Student: The target is DEKNAAC105281, a Saccharomycetales protein, or possibly one domain of it. Its sequence is: MEDKQPVRVAFVCLGNICRSPMAQAVFSKVVKDRGHTKVISKIDSFGTAAYHTGETPDYRTVAVCKQHEVPINHRAQKIAPAHFQEFDYIICMDEANLHTLRSRQPRGSKAVVRMFGHWRQDKSFPEVVEDPYYGGVDGFEACYKQCVHFSQEFIKREIEN

Our 63-residue minibinder starts as: MPSLEDQARRMLHKLADVKSEELAEKILKKASPELKEEMKKVVLKEFPDSEEFKEVREFILSL

In silico complex, binder last:
């Protein structure tokens, strides 16, 4: 049987300090735990805005990842036109992210741009990964649980199918 | 809890990224009057009159 073609995945939110670093970290752990580190060859995250560039993740994201024993090590960066050719999937968190990314996607780019909730199977989870920035830690825990479910379903549908 | 200024800064960057008037209006409906006033202050201080920010500046300052 032929080897599967490598798949490169990027996660995107506004500032790249709350949601997308958590999604990157959770997805990386699920990929490793399910034995897909060879086929999922690149995992990264970005923001649509630059004003947090160089910052480590929000302390609440770090705390939730630590509580769930999910390694996280990231510095915020802004998505650029070149990234649409470096990733096969560009996965964002909410409708505002999606609209922004589709407006920035270069002509000829074949990257799949979708919200993470596109892969939702359990409808008790909201499809949108809401921005938890304005609330308490409960919002970050809800984001974590969404990231776990959506990561598992992405891998089942796109990788293990 | 983020300060009102930090909340305003984040909201302004969210609005600056959105290319749909419909989405921008939905986002702004969730902002309190106090947050909207803080957004006016922050947009003047931190958001230059540039291609990236001119639309959000005009939108917020017209409120």

What is the site like?

Tutor: Target loops present Leu14, Tyr51, Asp131, Tyr133 and Tyr134, beside a helix carrying Ala96, His99 and Thr100. All structures and binding effects here come from calculation, not experiment. Each mutant is compared with the template, the best design so far.

Student: In the binder's first helix, Asp6 grazes target Tyr133 and Gln7 rests on Tyr134. What about aspartate 6 to tryptophan with glutamine 7 to tyrosine?

Tutor: Predicted affinity is lower, and no reliable pose emerges. The added rings may crowd the target's tyrosines.

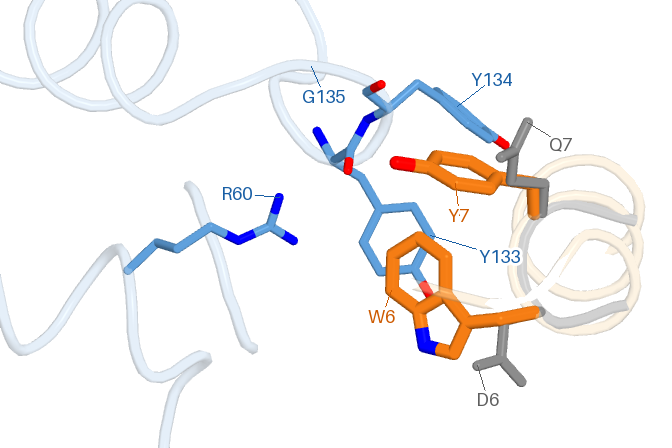
Trp6 and Tyr7 overlaid on the template's pose near target Tyr133 and Tyr134, with old side chains gray, new ones orange and target residues blue. Each close-up shows one of several predicted models, with close polar atoms joined by dashes; the text goes by what most predictions agree on, which may be fewer bonds.

Student: Binder loop residue Pro2 touches Tyr133. The helix's Arg10 packs against Leu14, Tyr133 and Tyr134 and salt-bridges Asp131, though near the target's positive Arg19. Suppose we change proline 2 to alanine and arginine 10 to alanine?

Tutor: The calculation disfavors it and cannot place the binder confidently. Alanine lacks arginine's reach and charge, though either edit could be responsible.

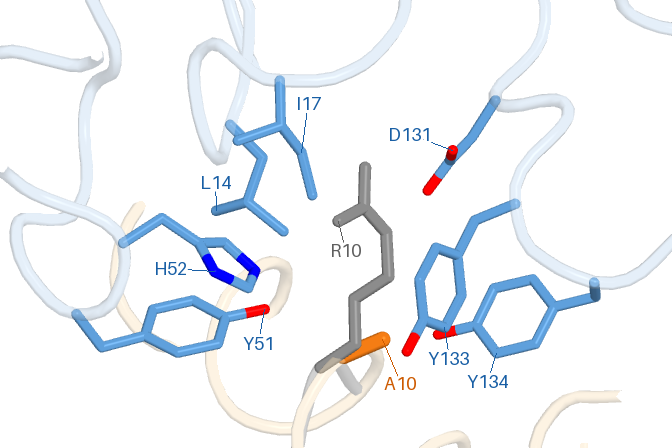
Ala10 overlaid on the template's pose near target Leu14, Asp131 and Tyr133.

Student: And arginine 10 to leucine, with lysine 19 to arginine? That binder loop lysine skims His99 and Ser103.

Tutor: Predicted affinity is lower, with the pose uncertain. Leucine is hydrophobic but cannot form the salt bridge, which may matter.

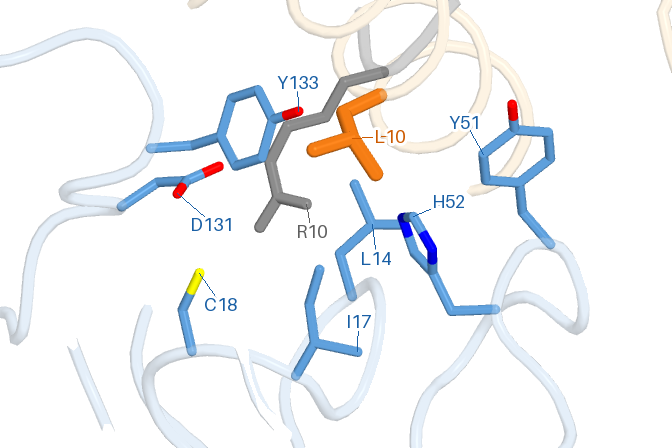
Leu10 near target Leu14, Asp131 and Tyr133.

Student: Binder Met1 touches Tyr134. The helix's Asp17 hydrogen-bonds to Thr48, salt-bridges Arg104 and makes a backbone hydrogen bond with Thr100. How about methionine 1 to leucine and aspartate 17 to valine?

Tutor: It is disfavored by the calculation, without a dependable pose. Branched valine may fit poorly between the threonines.

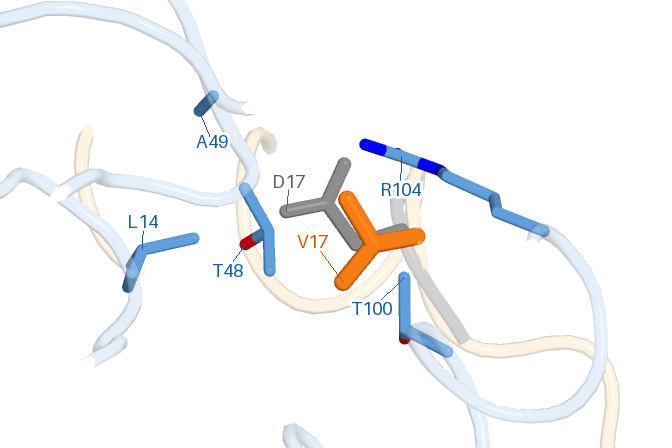
Val17 overlaid on the template's pose near target Thr48, Thr100 and Arg104.

Student: Back at the residues touching Tyr133, what of proline 2 to leucine and arginine 10 to tyrosine?

Tutor: Predicted affinity is lower and placement unclear. A ring could pack among the tyrosines but offers Asp131 no charge.

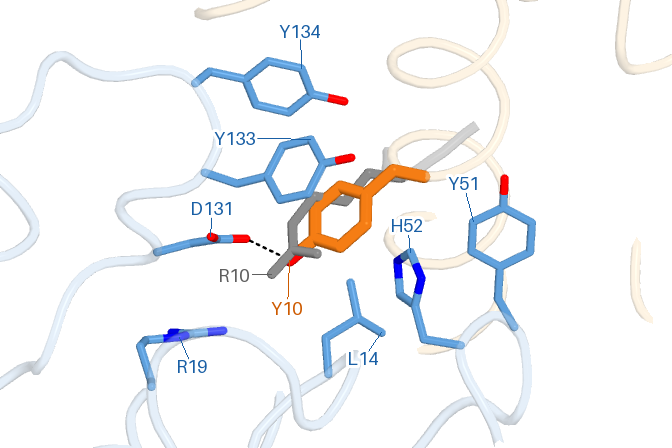
Tyr10 near target Asp131, Tyr133 and Tyr134.

Student: Gln7 lies on Tyr134, and the binder's loop Val18 brushes Ala96 and Thr100. Glutamine 7 to valine, plus valine 18 to glutamine?

Tutor: This is disfavored by the calculation, with no trustworthy pose. Valine suits helices poorly, and glutamine may be too long beside Ala96.

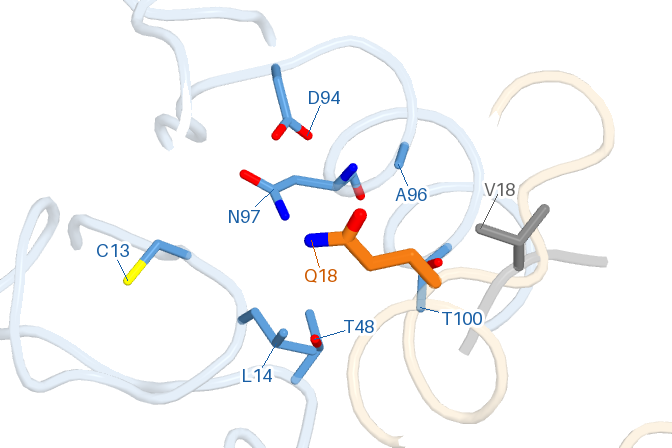
Gln18 overlaid on the template's pose near target Ala96 and Thr100.

Student: The binder's helical Lys14 barely reaches target Leu14 and Ala96, while Asp17 engages Thr48, Thr100 and Arg104. What about lysine 14 to glutamate and aspartate 17 to alanine?

Tutor: Predicted affinity is much higher, and this becomes the template. Glu14 packs on Leu14 and hydrogen-bonds to Tyr134, despite the nearby negative Asp94 and Asp131. Ala17 keeps only the backbone bond to Thr100. Perhaps a small residue lets the helix settle better, but the edits' contributions cannot be separated.

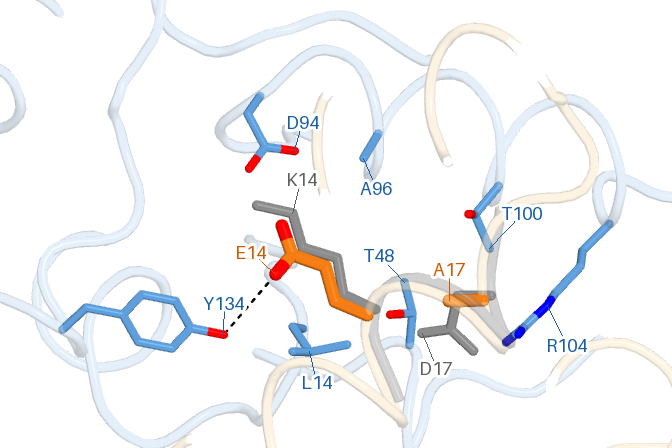
Glu14 and Ala17 near target Leu14, Thr100 and Tyr134.

Student: Arg10 and Glu14 both touch Leu14 and Tyr134. Suppose we make arginine 10 to methionine and glutamate 14 to leucine?

Tutor: The calculation strongly disfavors that, finding no convincing pose. Hydrophobic packing alone probably cannot replace their polar bonds.

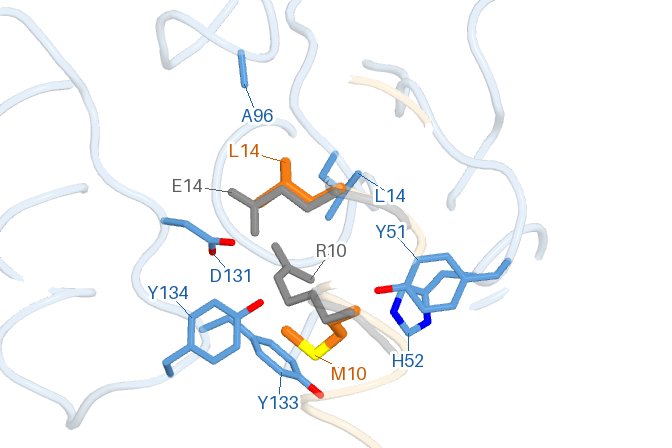
Met10 and Leu14 overlaid on the template's pose near target Leu14, Asp131 and Tyr134.

Student: Val18 now packs on Ala96, and Gln7 still meets Tyr134. Glutamine 7 to leucine, with valine 18 to methionine?

Tutor: Predicted affinity is far lower and the pose unresolved. Space at 18 may be limited, though Leu7 could be at fault.

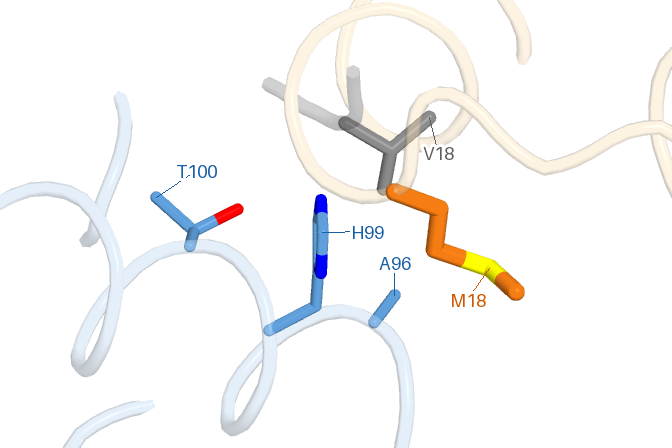
Met18 near target Ala96, His99 and Thr100.

Student: Glu14 bonds to Tyr134, and Val18 sits on Ala96. How does glutamate 14 to glutamine fare with valine 18 to phenylalanine?

Tutor: It is heavily disfavored by the calculation. Gln14 keeps Leu14 and escapes the like charges but loses the hydrogen bond, while Phe18 touches Ala96 and His99. The lost bond or the ring's bulk may outweigh those gains.

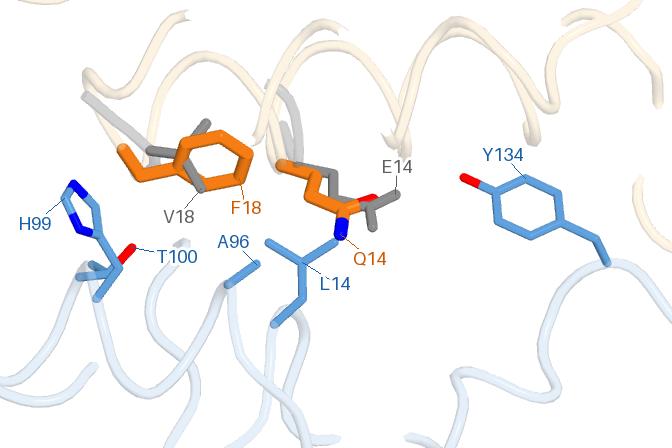
Gln14 and Phe18 near target Leu14, Ala96, His99 and Tyr134.

Student: Met1 now touches Gly135 and makes a backbone bond with Tyr59. The helix's His13 packs on Ala49 and Tyr51. Methionine 1 to glycine and histidine 13 to serine?

Tutor: Predicted affinity is much lower. Gly1 keeps only the backbone bond, and Ser13 has no lasting contact. Binder Arg9 leaves Tyr51 and Arg10 leaves Leu14, while binder Lys30 and Leu35 meet Tyr134, suggesting the binder shifts.

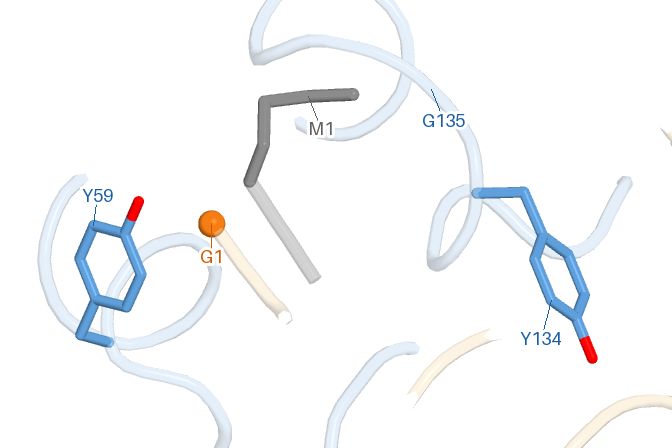
Gly1 near target Tyr59, Tyr134 and Gly135.

Student: Ala17 has its backbone bond to Thr100, and the binder's loop Glu52 grazes Lys78. Alanine 17 to isoleucine, with glutamate 52 to isoleucine?

Tutor: The calculation disfavors it strongly and leaves the pose uncertain. As with valine, branching at 17 may obstruct a close approach.

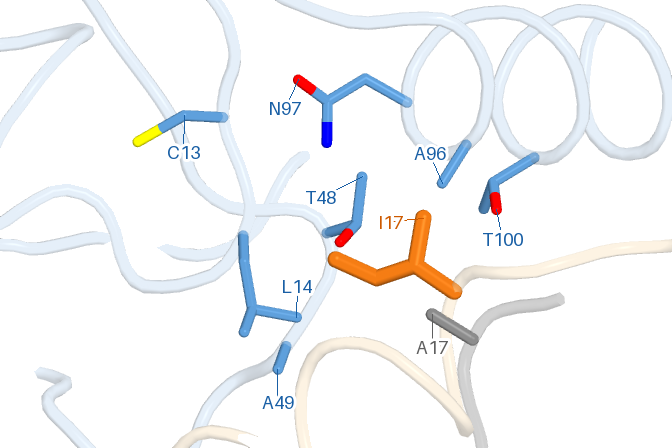
Ile17 overlaid on the template's pose near target Thr48 and Thr100.

Student: The helix's Gln7 and Met11 both pack on Tyr134, with Met11 adding a backbone hydrogen bond. Glutamine 7 to methionine and methionine 11 to lysine?

Tutor: Predicted affinity is higher, so both edits join the template. The contacts persist unchanged and don't explain the gain. Flexible methionine may fit the ring better, while lysine's carbon chain still packs.

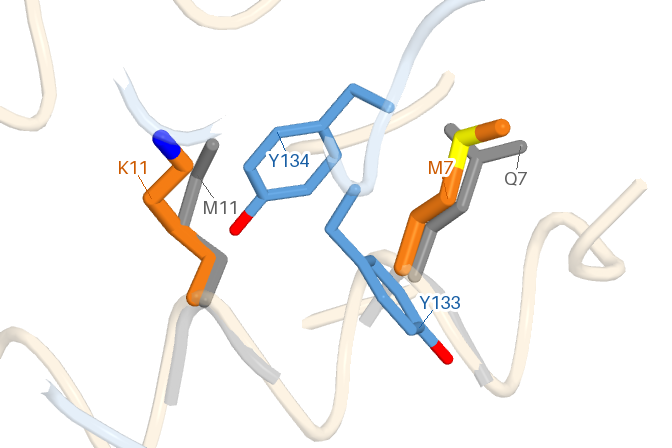
Met7 and Lys11 near target Tyr133 and Tyr134.

Student: The helix's Arg9 lies against Tyr51, and Lys19 skims His99. Arginine 9 to phenylalanine, with lysine 19 to arginine?

Tutor: Predicted affinity is about the same, so the template stays. Both contacts remain, suggesting these positions are tolerant. Binder Val18 gains His99, and binder Lys26 and Lys30 salt-bridge Glu95 and Glu130, without net benefit.

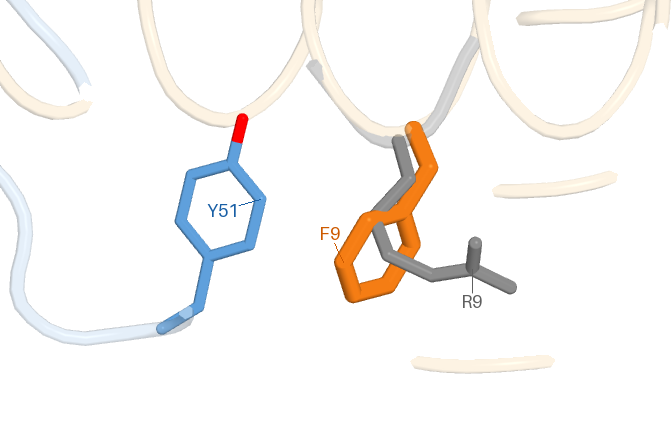
Phe9 beside target Tyr51.

Student: What about arginine 9 to phenylalanine, at Tyr51, with arginine 10 to glutamate, at the Asp131 salt bridge?

Tutor: That is strongly disfavored by the calculation, with no reliable placement. Since Phe9 is tolerated in the previous mutant, Glu10 is the likely cause, probably repelling Asp131.

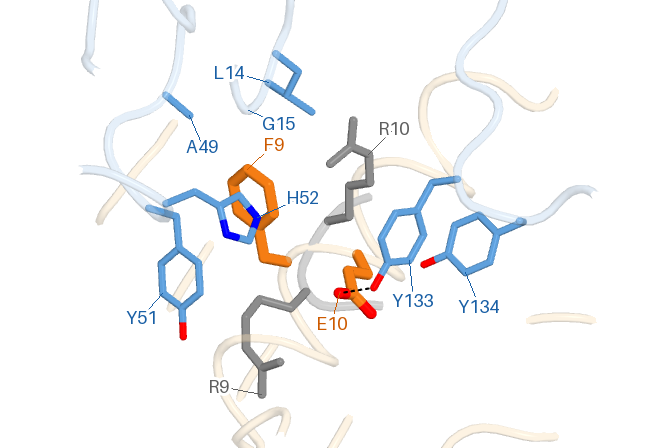
Phe9 and Glu10 near target Tyr51, Tyr133 and Tyr134.

Student: The binder's loop Ser20 touches His99, while Leu28 in its second helix has no steady target contact. Serine 20 to aspartate and leucine 28 to isoleucine?

Tutor: The calculation favors this, making it the template. Asp20 still packs on His99 and Ile28 stays off the interface, so contacts don't explain it. Aspartate might complement histidine, or isoleucine might adjust the binder's own packing.

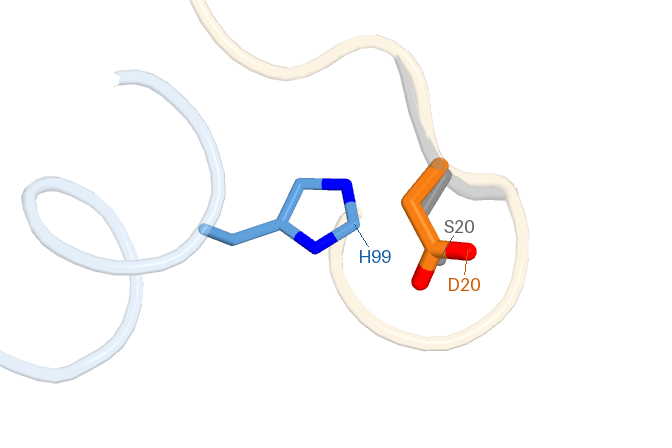
Asp20 beside target His99.

Student: Asp6 grazes Tyr133, and His13 rests on Tyr51. Aspartate 6 to tyrosine, plus histidine 13 to isoleucine?

Tutor: Predicted affinity is far lower and the pose doubtful. A ring at 6 may crowd, or Tyr51 may prefer histidine's flat face.

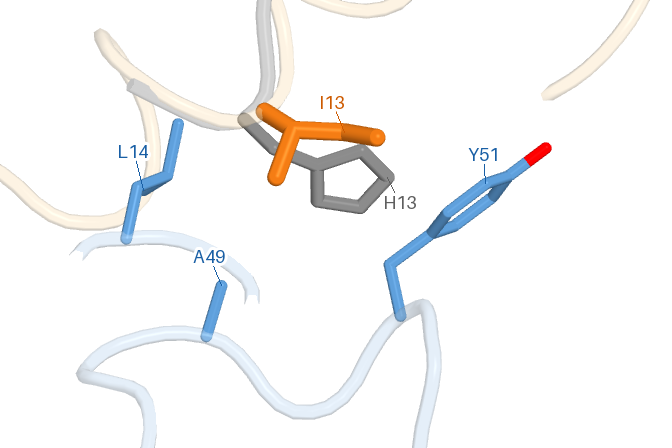
Ile13 near target Leu14, Ala49 and Tyr51.

Student: With Arg10 bridging to Asp131 and His13 on Tyr51, what about arginine 10 to histidine and histidine 13 to glutamine?

Tutor: It is strongly disfavored by the calculation. His10 keeps the packing and hydrogen-bonds to Tyr51 and Asp131, and Gln13 touches Leu14 and Tyr51. But the salt bridge goes, binder Arg9 leaves Tyr51 and binder Leu23 leaves Ala96. Hydrogen bonds may not replace the charge pair.

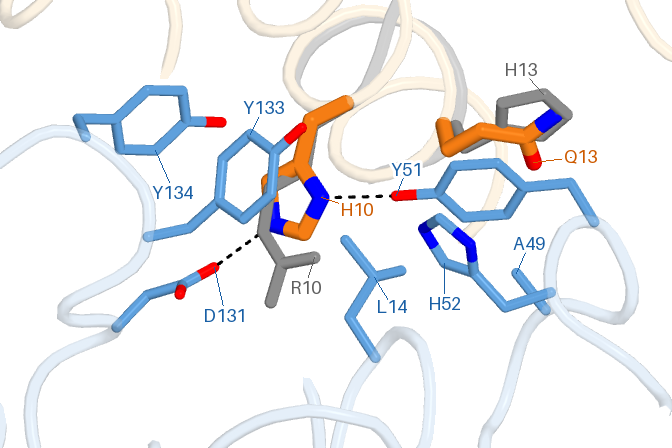
His10 and Gln13 near target Leu14, Tyr51 and Asp131.

Student: Glu14 now packs on Leu14 near Asp94, without its Tyr134 bond, and Asp20 touches His99. Glutamate 14 to alanine and aspartate 20 to glutamine?

Tutor: Predicted affinity is much lower, with no credible pose. Alanine may be too short to cover Leu14, though losing Asp20 could also matter.

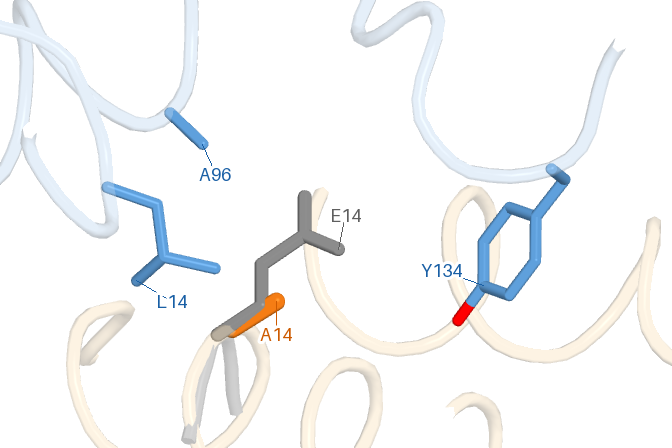
Ala14 near target Leu14, Ala96 and Tyr134.

Student: Which design is best overall?

Tutor: The template carrying Met7, Lys11, Glu14, Ala17, Asp20 and Ile28. Its modelled interface is confident, and its predicted affinity is far higher than the start's. Its sequence is: MPSLEDMARRKLHELAAVKDEELAEKIIKKASPELKEEMKKVVLKEFPDSEEFKEVREFILSL

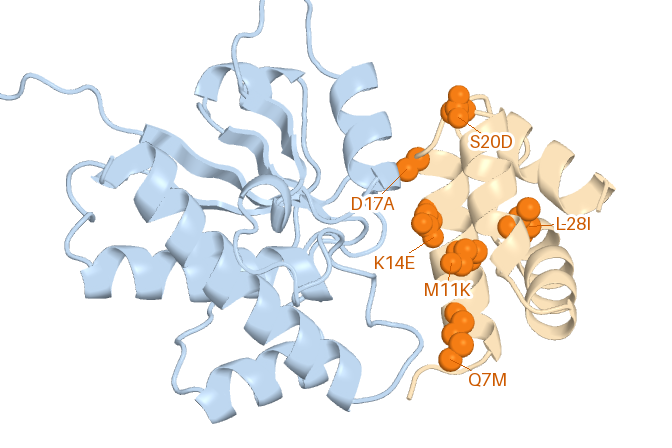
The final complex, target pale blue and binder pale orange, with side chains that differ from the start as orange spheres.

Student: So what does this target want?

Tutor: The predictions favor arginine at binder position 10, reaching Asp131 past Leu14, Tyr133 and Tyr134. They favor flexible Met7 and Lys11 against Tyr134, His13 on Tyr51, and Glu14 on Leu14. Along the target's helix, they favor small Ala17 at Thr100, compact Val18 on Ala96 and Asp20 at His99. Position 9 accepts arginine or phenylalanine.

They argue against replacing Arg10, His13 or Glu14, and against rings at 6, branching at 17 and longer residues at 18. Because the edits come in pairs, each single-position preference remains an inference.